The surface this antibody covers is a patch of short helices and loops, where acidic and basic side chains mingle with leucine, tyrosine and tryptophan. It belongs to an RNA polymerase sigma factor 70 region 4 type 2 domain-containing protein from a Candidatus Woesearchaeota archaeon. Every structure and binding outcome here is computed, not measured.

The target, possibly one domain of the protein: MMESESAKIISWFNGLSKEHKLQLVSYFIDELKRLHEVTEQEILGKKEAAIPAGIFDSDTLSSLEAIVKYLKETQKLRFAKIAKLLNRSSKTIWATYHNAVKKMPSSFGFVSSNILIPVSAFSNRSFSTLESLVGFIKDLDYSNHEVALMLRLDDSTIWTIYDRVKRKRGMKH

The starting antibody Fv: VH: QVQLVQSGAEVKKPGASVKVSCKAFGYVDLNYKYHWVRQAPGQGLEWVGWIALSTGDTNYAQKFQGRVTMTRDTSISTAYMELSRLRSDDTAVYYCARREFGEYNTEIWGQGTMVTVSS VL: DIQMTQSPSSVSASVGDRVTIACRASESIFDELNWYQQRPGKAPQLLIYAADDLDSGVPSRFSGSGSGTDFTLTINSLQPEDFATYYCQQYNRYPRTFGGGTKLEIK

Predicted structure:
């Protein structure tokens, strides 16, 4: 129910002109400050770029393809910035993005997110993208089954990936 | 270092409701789940459910579905558990807990809140 | 629901003894099993997660083993502070379920 209402509001907002979007956002900021005694800084809080886990609920894109497509299209980052954030070459990022678009031409719509993953979670090249993803979510106290449902994978696959993550971290010998 | 401080003991009559709070002190990552676990006097441990502070998403044990409501206030890093239509077998210590992973792995429990239901 | 069966329900032992506590799940839980220690009047304290991984700060005399359905907690060279109740808990499926507990008493 709450997600459905949020999706309707966001869809309506995305259809507004630039001028109307700016006017509306300015109005909501002012009303939040007045009604809830919050500062503009609290409303606009600066945070590290983050990836909603909902982009991985697909069997179409690889984990890296989903991340790169999301950062490029939804976050509007340039390829050089994405490459720096993910600790990968610009050539790799460019190729990954174009493969992602070939597989999924449409942009991500509104992605409801129960979990936000900081982009820095994917910058350690000792782990594959999927290993970093599984490791991060498992660290938030999710079971193998929950992660498997989120990623459209089998429970035993998540178990195997997380075991590998623990070995690479030096948690198992 | 995060610590969980729970609200004080409660005495209630059958049919009433109780709302227990669990406030996190220290750096708080709102993605973490806060579990609620209860223990009747002289008995073992029983999982009630969890809430994620960031989203308000919940998961309740079927036994409590319809009587338990978990909520949160992210501005004060506090989770709440409300149990309604209380009966004598709801008498228990109610704990909140949170698991932290990373370079420093630990599980943090609140001190517990005794809820006594008696006529 | 996944039932967790702990045995024994109680054990008497002396300081320096080795104690083993068993936990059996009614279906496979892979390695998604916690071991808790609870001293009287205190909240439970996690000892072991993922069947055999020690939580931070837990003494090395505690160890866990097993996967699938059969799990064991072992305490080597008991210390006075180890006399408590021990619980296993599975987190493979909701609801998370605990074993019935094992009370470890001084002989």
């Amino acid at each position: 129910m709450m997600e459905s209402e949020s999706a309707k509001i966001i869809s309506w907002f995305n259809g507004l002109s630039k001028e109307h979007k700016l006017q509306l956002v300015s109005y909501f900021i002012d009303e939040l400050k007045r009604l809830h005694e919050v500062t503009e800084q609290e409303i606009l809080g600066k945070k590290e770029a983050a990836i909603p886990a909902g982009i991985f609920d697909s069997d179409t894109l690889s984990s890296l393809e989903a991340i790169v497509k999301y950062l490029k299209e939804t976050q509007k980052l340039r390829f050089a910035k994405i490459a720096k954030l993910l600790n990968r070459s610009s050539k790799t990022i460019w190729a990954t993005y174009h493969n992602a678009v070939k597989k999924m031409p449409s942009s991500f719509g509104f992605v409801s997110s129960n979990i936000l993953i900081p982009v820095s979670a994917f910058s350690n090249r000792s782990f594959s993208t999927l290993e970093s993803l599984v490791g991060f979510i498992k660290d938030l106290d999710y079971s193998n089954h929950e992660v498997a449902l989120m990623l459209r994978l089998d429970d035993s696959t998540i178990w195997t990936i997380y075991d590998r993550v623990k070995r690479k971290r030096g948690m198992k010998h | 270092q995060v610590q969980l401080v729970q609200s004080g003991a409660e005495v209630k009559k059958p049919g009433a409701s109780v709302k227990v709070s669990c406030k996190a002190f220290g750096y708080v990552d709102l993605n973490y789940k806060y579990h609620w676990v209860r223990q009747a006097p002289g008995q073992g441990l029983e999982w009630v459910g969890w809430i994620a502070l960031s989203t308000g998403d919940t998961n309740y044990a079927q036994k409590f579905q319809g009587r338990v409501t978990m909520t949160r206030d992210t501005s004060i890093s506090t989770a709440y558990m409300e149990l309604s239509r209380l009966r004598s077998d709801d008498t228990a210590v109610y704990y909140c807990a949170r698991r932290e992973f990373g370079e420093y792995n630990t599980e943090i429990w609140g001190q517990g809140t005794m809820v006594t239901v008696s006529s | 629901d996944i039932q967790m069966t702990q045995s024994p329900s109680s054990v008497s032992a002396s300081v320096g003894d080795r104690v083993t506590i068993a936990c059996r799940a009614s279906e496979s839980i892979f390695d998604e099993l916690n071991w808790y220690q609870q001293r009287p009047g205190k909240a439970p304290q996690l000892l072991i997660y993922a069947a055999d991984d020690l939580d931070s700060g837990v003494p090395s005399r505690f160890s866990g083993s097993g996967s699938g359905t059969d799990f064991t907690l072992t305490i080597n060279s008991l210390q006075p502070e180890d006399f408590a109740t021990y619980y296993c808990q599975q987190y493979n499926r909701y609801p998370r379920t605990f074993g019935g507990g094992t009370k470890l008493e001084i002989k």

H: and L: mark the antibody's heavy and light chains, and target residues have no prefix. Numbering runs sequentially along each chain. Each step mutates the baseline, the best design so far.

Any binding penalty from H:Asn31 to Ser, L:Tyr49 to Glu, L:Asn92 to Leu and L:Arg93 to Ser?

Prediction: Yes, a large one. In the starting design, H:Asn31 rests against Leu140, L:Tyr49 meets Met171, L:Asn92 grazes Ser143 and His145, and L:Arg93 forms a salt bridge with Asp155. The variant cannot be placed reliably on the target, so the cause is unclear.

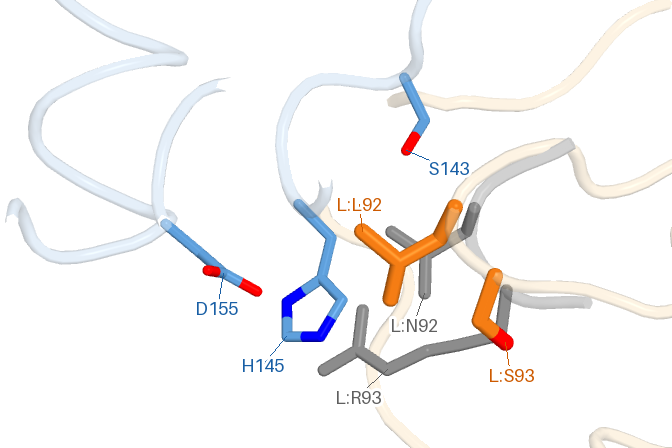
L:Asn92 to Leu and L:Arg93 to Ser near Ser143, His145 and Asp155, with old side chains gray, new ones orange and target residues blue. In every panel, a dashed line is a polar contact in that particular model; the discussion ignores those that don't recur across predictions.

Is the variant with H:Thr55 to Ser, H:Gly102 to Asn and L:Phe30 to His worse at binding than the baseline?

Prediction: Yes, worse. L:Phe30, in CDR-L1, lies against Asp155, Ser156 and Trp159, while the more polar histidine finds no lasting contact, which may explain the drop. L:Arg93 also loses its salt bridge. H:Ser55 still meets Asn114, and H:Asn102 stays off the target.

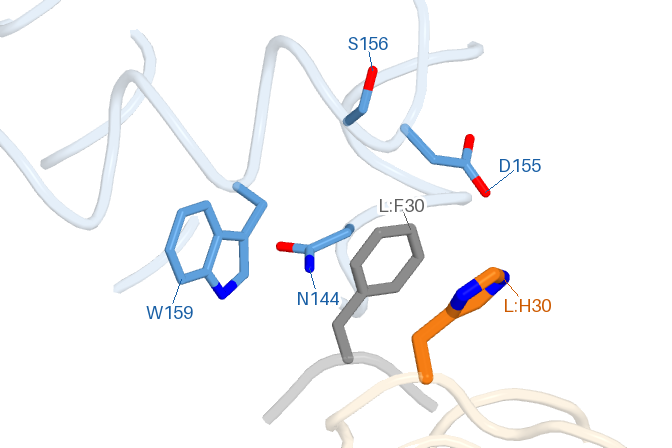
L:Phe30 to His beside Asp155, Ser156 and Trp159.

Does combining H:Phe101 to Tyr, L:Phe30 to Val, L:Tyr91 to Pro and L:Arg96 to Ile weaken or strengthen binding?

Prediction: It weakens it greatly, and no dependable model of the complex emerges. Isoleucine cannot replace the salt bridge from L:Arg96 to Asp141, and proline might distort CDR-L3, but neither effect is isolated.

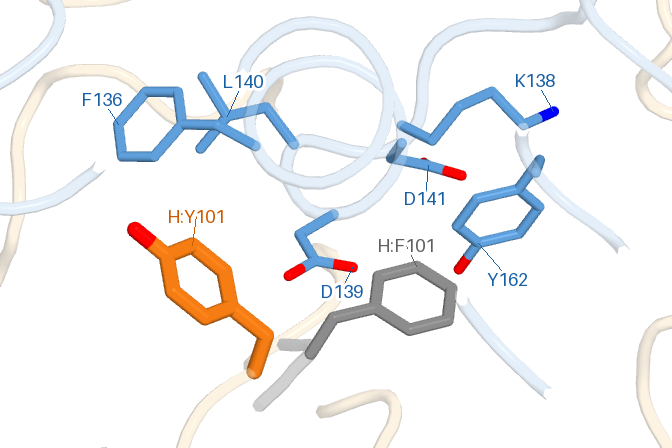
H:Phe101 to Tyr near Asp139, Leu140 and Asp141, with the variant laid onto the baseline's pose.

Do H:Tyr32 to Gln, H:Lys33 to Arg and L:Arg93 to Tyr loosen or tighten the antibody's grip?

Prediction: They tighten it, and this becomes the baseline. In CDR-H1, H:Gln32 trades tyrosine's contact with Leu140 for a hydrogen bond to the Asp139 backbone. H:Arg33, like lysine, bonds to the Asp141 backbone, lies against Tyr142 and pairs with Glu146. L:Tyr93 keeps His145 but gives up the Asp155 salt bridge, while L:Asn92 gains hydrogen bonds to Ser143 and His145. The new bonds plausibly outweigh the losses.

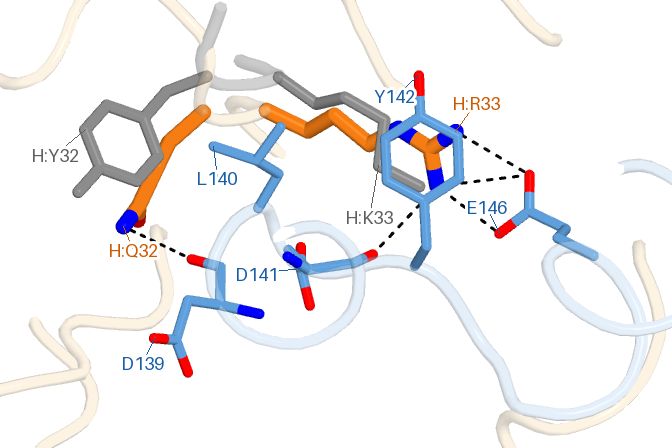
H:Lys33 to Arg and H:Tyr32 to Gln beside Asp139, Asp141, Tyr142 and Glu146.

Any binding penalty from H:Val28 to Ile, H:Asn31 to Gln, L:Phe30 to Ile and L:Asn92 to Gly?

Prediction: None; it's a bonus, and all four carry forward. Where H:Asn31 now only brushes Leu140, the longer glutamine settles against Leu140 and Leu116 and hydrogen-bonds to the Leu116 backbone. That reach may offset the light chain's losses: L:Ile30 retains just Trp159, and L:Gly92 keeps the backbone bond to Ser143 but not the bond to His145. H:Ile28 has no stable contact.

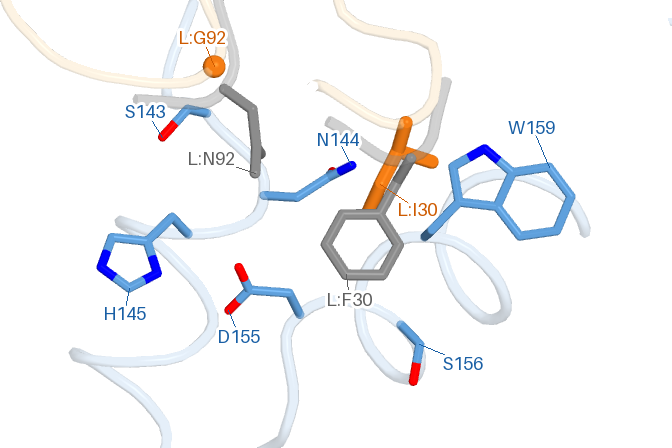
L:Asn92 to Gly and L:Phe30 to Ile near Ser143, His145 and Trp159.

Is the variant with H:Tyr34 to Thr and L:Leu33 to Val worse at binding than the baseline?

Prediction: No, it's better, and it takes over as baseline. The contacts don't explain why. Neither position engages the target before or after, H:His35 loses its hydrogen bond to Asp141, and H:Glu107 brings a like charge near that aspartate.

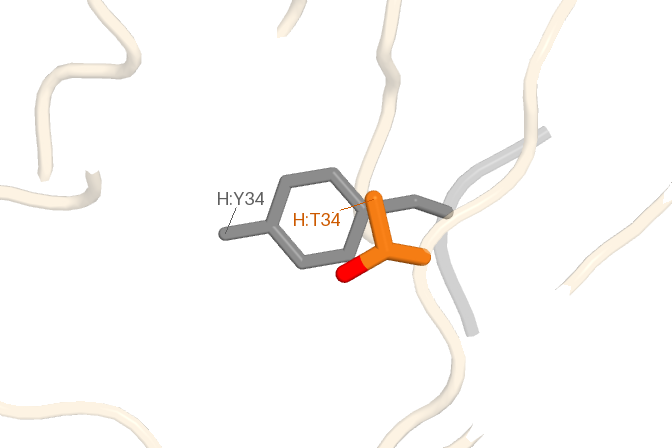
H:Tyr34 to Thr, with no target residue close enough to draw.

Does combining H:Gln31 to Ser, H:Gln32 to Arg, H:Thr55 to Tyr and L:Asp53 to Gln weaken or strengthen binding?

Prediction: It weakens it. The short H:Ser31 no longer reaches Leu116. In CDR-L2, neutral L:Gln53 swaps salt bridges with Lys166 and Lys172 for a bond to the Lys172 backbone, and L:Asp52 loses its own bridge to Lys172. These are the likelier costs, since H:Arg32 and H:Tyr55 preserve their predecessors' contacts.

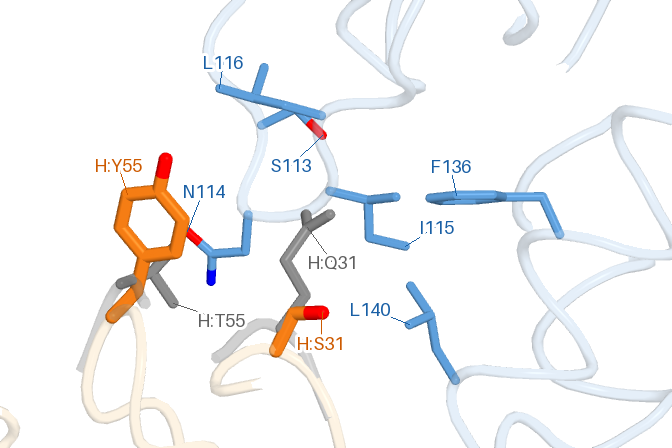
H:Thr55 to Tyr and H:Gln31 to Ser beside Asn114, Leu116 and Leu140.

Would H:Gln32 to Tyr and H:Arg33 to Lys weaken or strengthen the grip on the target?

Prediction: They weaken it. Tyrosine touches Asp139 and Leu140 but lacks glutamine's bond to the Asp139 backbone, and lysine here misses Glu146. Restoring these starting residues shows that the glutamine and arginine pair is favored, without revealing which matters more.

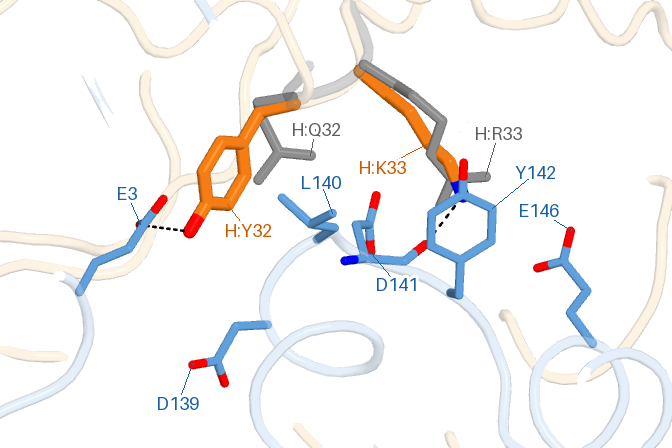
H:Arg33 to Lys and H:Gln32 to Tyr near Asp139, Tyr142 and Glu146, with the baseline laid onto the variant's pose.

Any binding penalty from H:Gln31 to Asn, H:Arg33 to Lys, L:Ile30 to Phe and L:Tyr94 to Pro?

Prediction: Yes, a steep one. H:Asn31 falls short of Leu116, and L:Pro94 drops tyrosine's hydrogen bond to Glu146. H:Lys33 does pair with Glu146 this time, and L:Phe30 regains Asp155 and Ser156, yet these don't compensate. Lost reach in CDR-H1 or proline's constraint on CDR-L3 could be responsible.

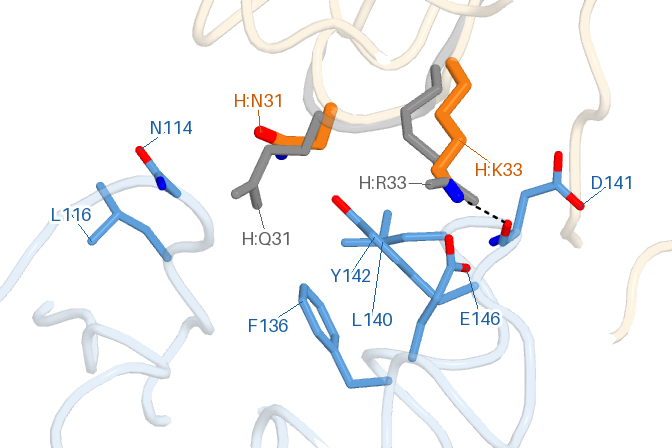
H:Arg33 to Lys and H:Gln31 to Asn beside Leu116, Leu140 and Glu146.

Is the variant with H:Ala52 to Ile, L:Asp55 to Ala and L:Tyr94 to Ser worse at binding than the baseline?

Prediction: No, it's better, and all three are kept. H:Ile52 just reaches Tyr142, L:Ala55 remains out of contact, and L:Ser94 lets go of Glu146, so tyrosine's bond there looks dispensable. Around Asp141, H:His35 recovers its hydrogen bond, H:Glu107 is no longer close, and L:Arg96 loses its bond to the backbone. Those H:His35 and H:Glu107 shifts also occur in poorer variants, so the contacts offer no clear explanation.

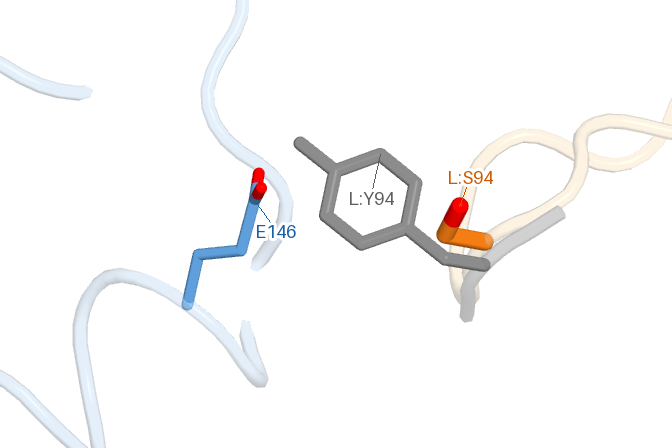
L:Tyr94 to Ser beside Glu146.

Does combining H:Arg33 to Met, H:Asp57 to His and L:Glu32 to Leu weaken or strengthen binding?

Prediction: It weakens it sharply, leaving the antibody's placement uncertain. In the baseline, H:Arg33 pairs with Glu146, H:Asp57 bonds to Asn114, and L:Glu32 holds Lys138 and the Asn144 backbone. Methionine and leucine cannot form salt bridges, so lost charge pairing is a reasonable suspect.

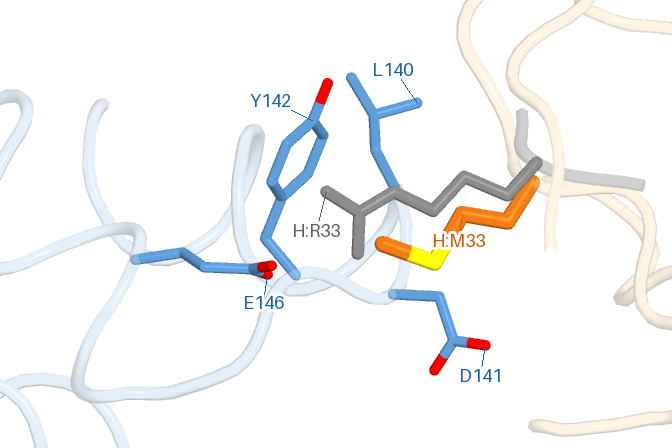
H:Arg33 to Met near Asp141, Tyr142 and Glu146.

Do H:Gln32 to Leu, H:Arg33 to Gln and H:Phe101 to Thr loosen or tighten the grip?

Prediction: They loosen it. H:Leu32 keeps Leu140, but its side chain cannot hydrogen-bond to Asp139. H:Gln33 holds the Asp141 backbone while losing Tyr142 and Glu146. In CDR-H3, the small H:Thr101 only skims Asp139, where phenylalanine lies against it. Each loss may contribute.

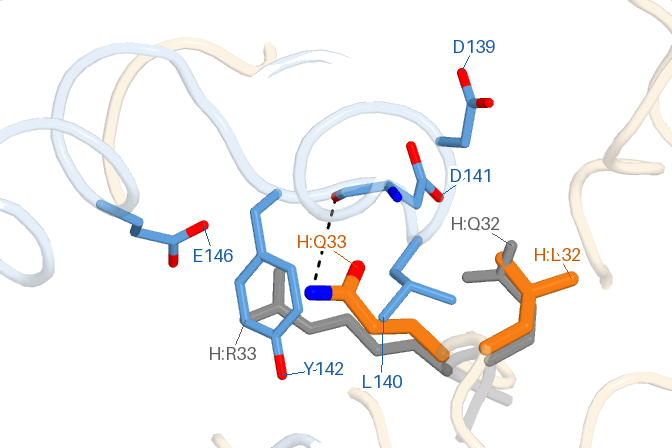
H:Arg33 to Gln and H:Gln32 to Leu beside Asp139, Leu140, Tyr142 and Glu146.

Any binding penalty from H:Ser54 to Ala, H:Thr55 to Asn and L:Ile30 to Leu?

Prediction: None to speak of, and no bonus either, so the baseline stands. H:Asn55 replaces threonine's contact with Asn114 with a hydrogen bond to its backbone, L:Leu30 keeps Asp155 but leaves Trp159, and H:Ala54 stays clear of the target. These changes may be minor, or may cancel.

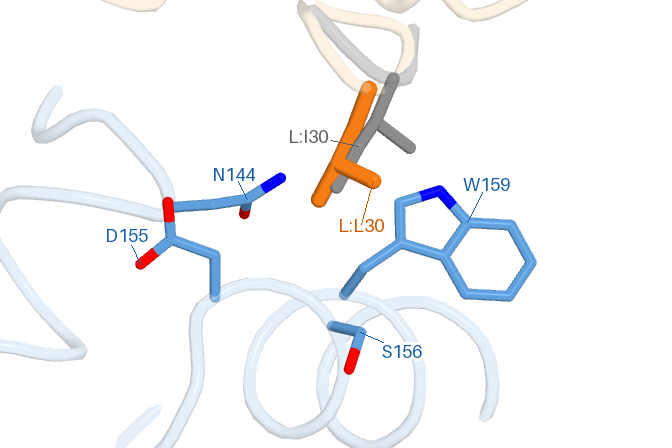
L:Ile30 to Leu near Asp155 and Trp159.

Is the variant with H:Thr106 to Arg and L:Gly92 to Tyr worse at binding than the baseline?

Prediction: Yes, worse. L:Tyr92 keeps the backbone bond to Ser143 and adds hydrogen bonds to His145 and Asp155. However, L:Ile30 loses Trp159, L:Tyr93 its bond to Asp155, and L:Asp52 its bridge to Lys172. The bulky ring may shift the light chain, though H:Arg106 could matter even without a lasting contact.

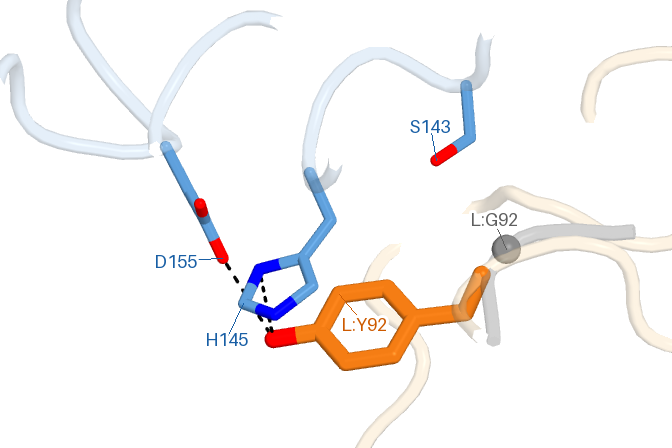
L:Gly92 to Tyr beside Ser143, His145 and Asp155.

Does combining H:Arg33 to Leu, H:Asp57 to Tyr, L:Asp31 to Gly and L:Tyr49 to Arg weaken or strengthen binding?

Prediction: It weakens it. H:Leu33 sits against Asp141 and Tyr142 but offers Glu146 no charge. H:Tyr57 touches Asn114 without aspartate's hydrogen bond, and L:Gly31 forfeits a bond to Trp159. A new salt bridge from the framework's L:Arg49 to Asp141 apparently cannot make up the difference.

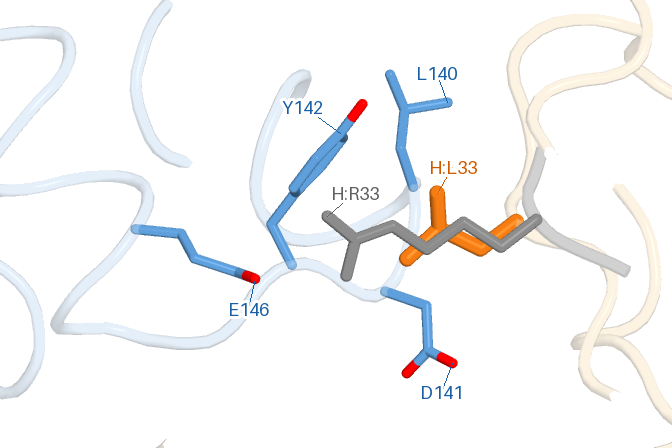
H:Arg33 to Leu near Leu140, Asp141, Tyr142 and Glu146.

Would H:Asp29 to Leu, H:Arg33 to Leu and L:Arg96 to Gln weaken or strengthen the grip on the target?

Prediction: They weaken it. H:Leu29 grazes Leu140 just as aspartate does. The probable cost lies in the missing arginines: H:Leu33 bonds to Leu140 backbone to backbone but loses Glu146, and L:Gln96 loses the salt bridge to Asp141.

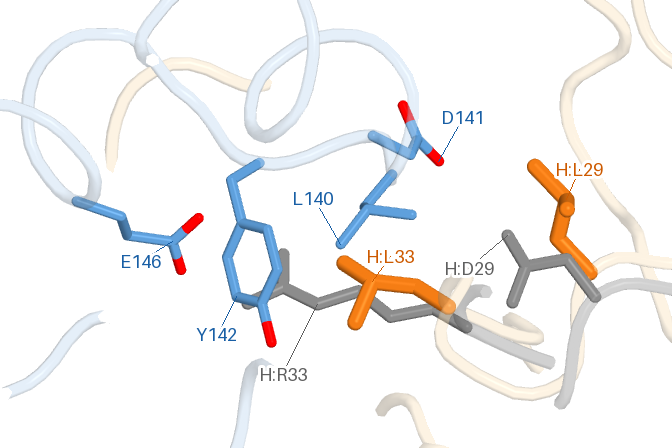
H:Arg33 to Leu and H:Asp29 to Leu beside Leu140, Asp141 and Glu146.

The best design overall comes from the step that introduces H:Ile52, L:Ala55 and L:Ser94. It is predicted to bind far better than the start, with a confidently modelled interface.

Its sequence: VH: QVQLVQSGAEVKKPGASVKVSCKAFGYIDLQQRTHWVRQAPGQGLEWVGWIILSTGDTNYAQKFQGRVTMTRDTSISTAYMELSRLRSDDTAVYYCARREFGEYNTEIWGQGTMVTVSS VL: DIQMTQSPSSVSASVGDRVTIACRASESIIDEVNWYQQRPGKAPQLLIYAADDLASGVPSRFSGSGSGTDFTLTINSLQPEDFATYYCQQYGYSPRTFGGGTKLEIK

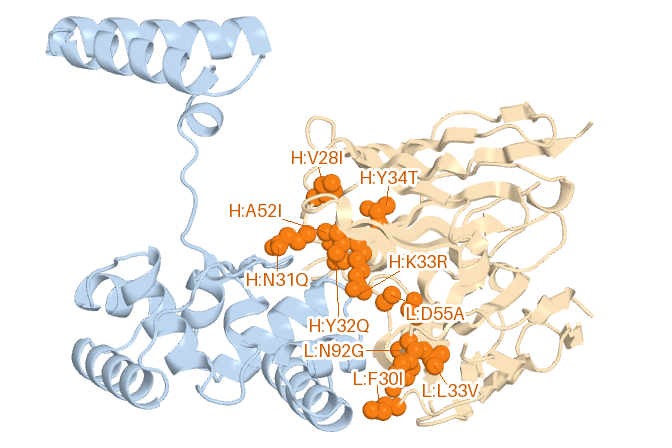
The whole final complex, with the target pale blue, the antibody pale orange and side chains that differ from the start as orange spheres.

What does this target want from a binder? The predictions favor matched charges and hydrogen bonds along the stretch from Lys138 to Glu146. H:Arg33 pairs with Glu146 while lying against Tyr142, L:Arg96 and H:His35 engage Asp141, and L:Glu32 answers Lys138. Long polar side chains suit CDR-H1, where H:Gln31 and H:Gln32 reach the backbones of Leu116 and Asp139, with aromatic H:Phe101 also covering Asp139.

Around that center, the favored design puts hydrophobic L:Ile30 against Trp159, L:Tyr93 against His145, and acidic L:Asp52 and L:Asp53 by the Lys166 and Lys172 patch. Small residues suffice at L:Gly92 and L:Ser94.

The predictions argue against neutralizing those charged anchors, shortening H:Gln31, putting proline in CDR-L3 or replacing L:Gly92 with something bulky. Because the mutations come in groups, each of these preferences remains an inference.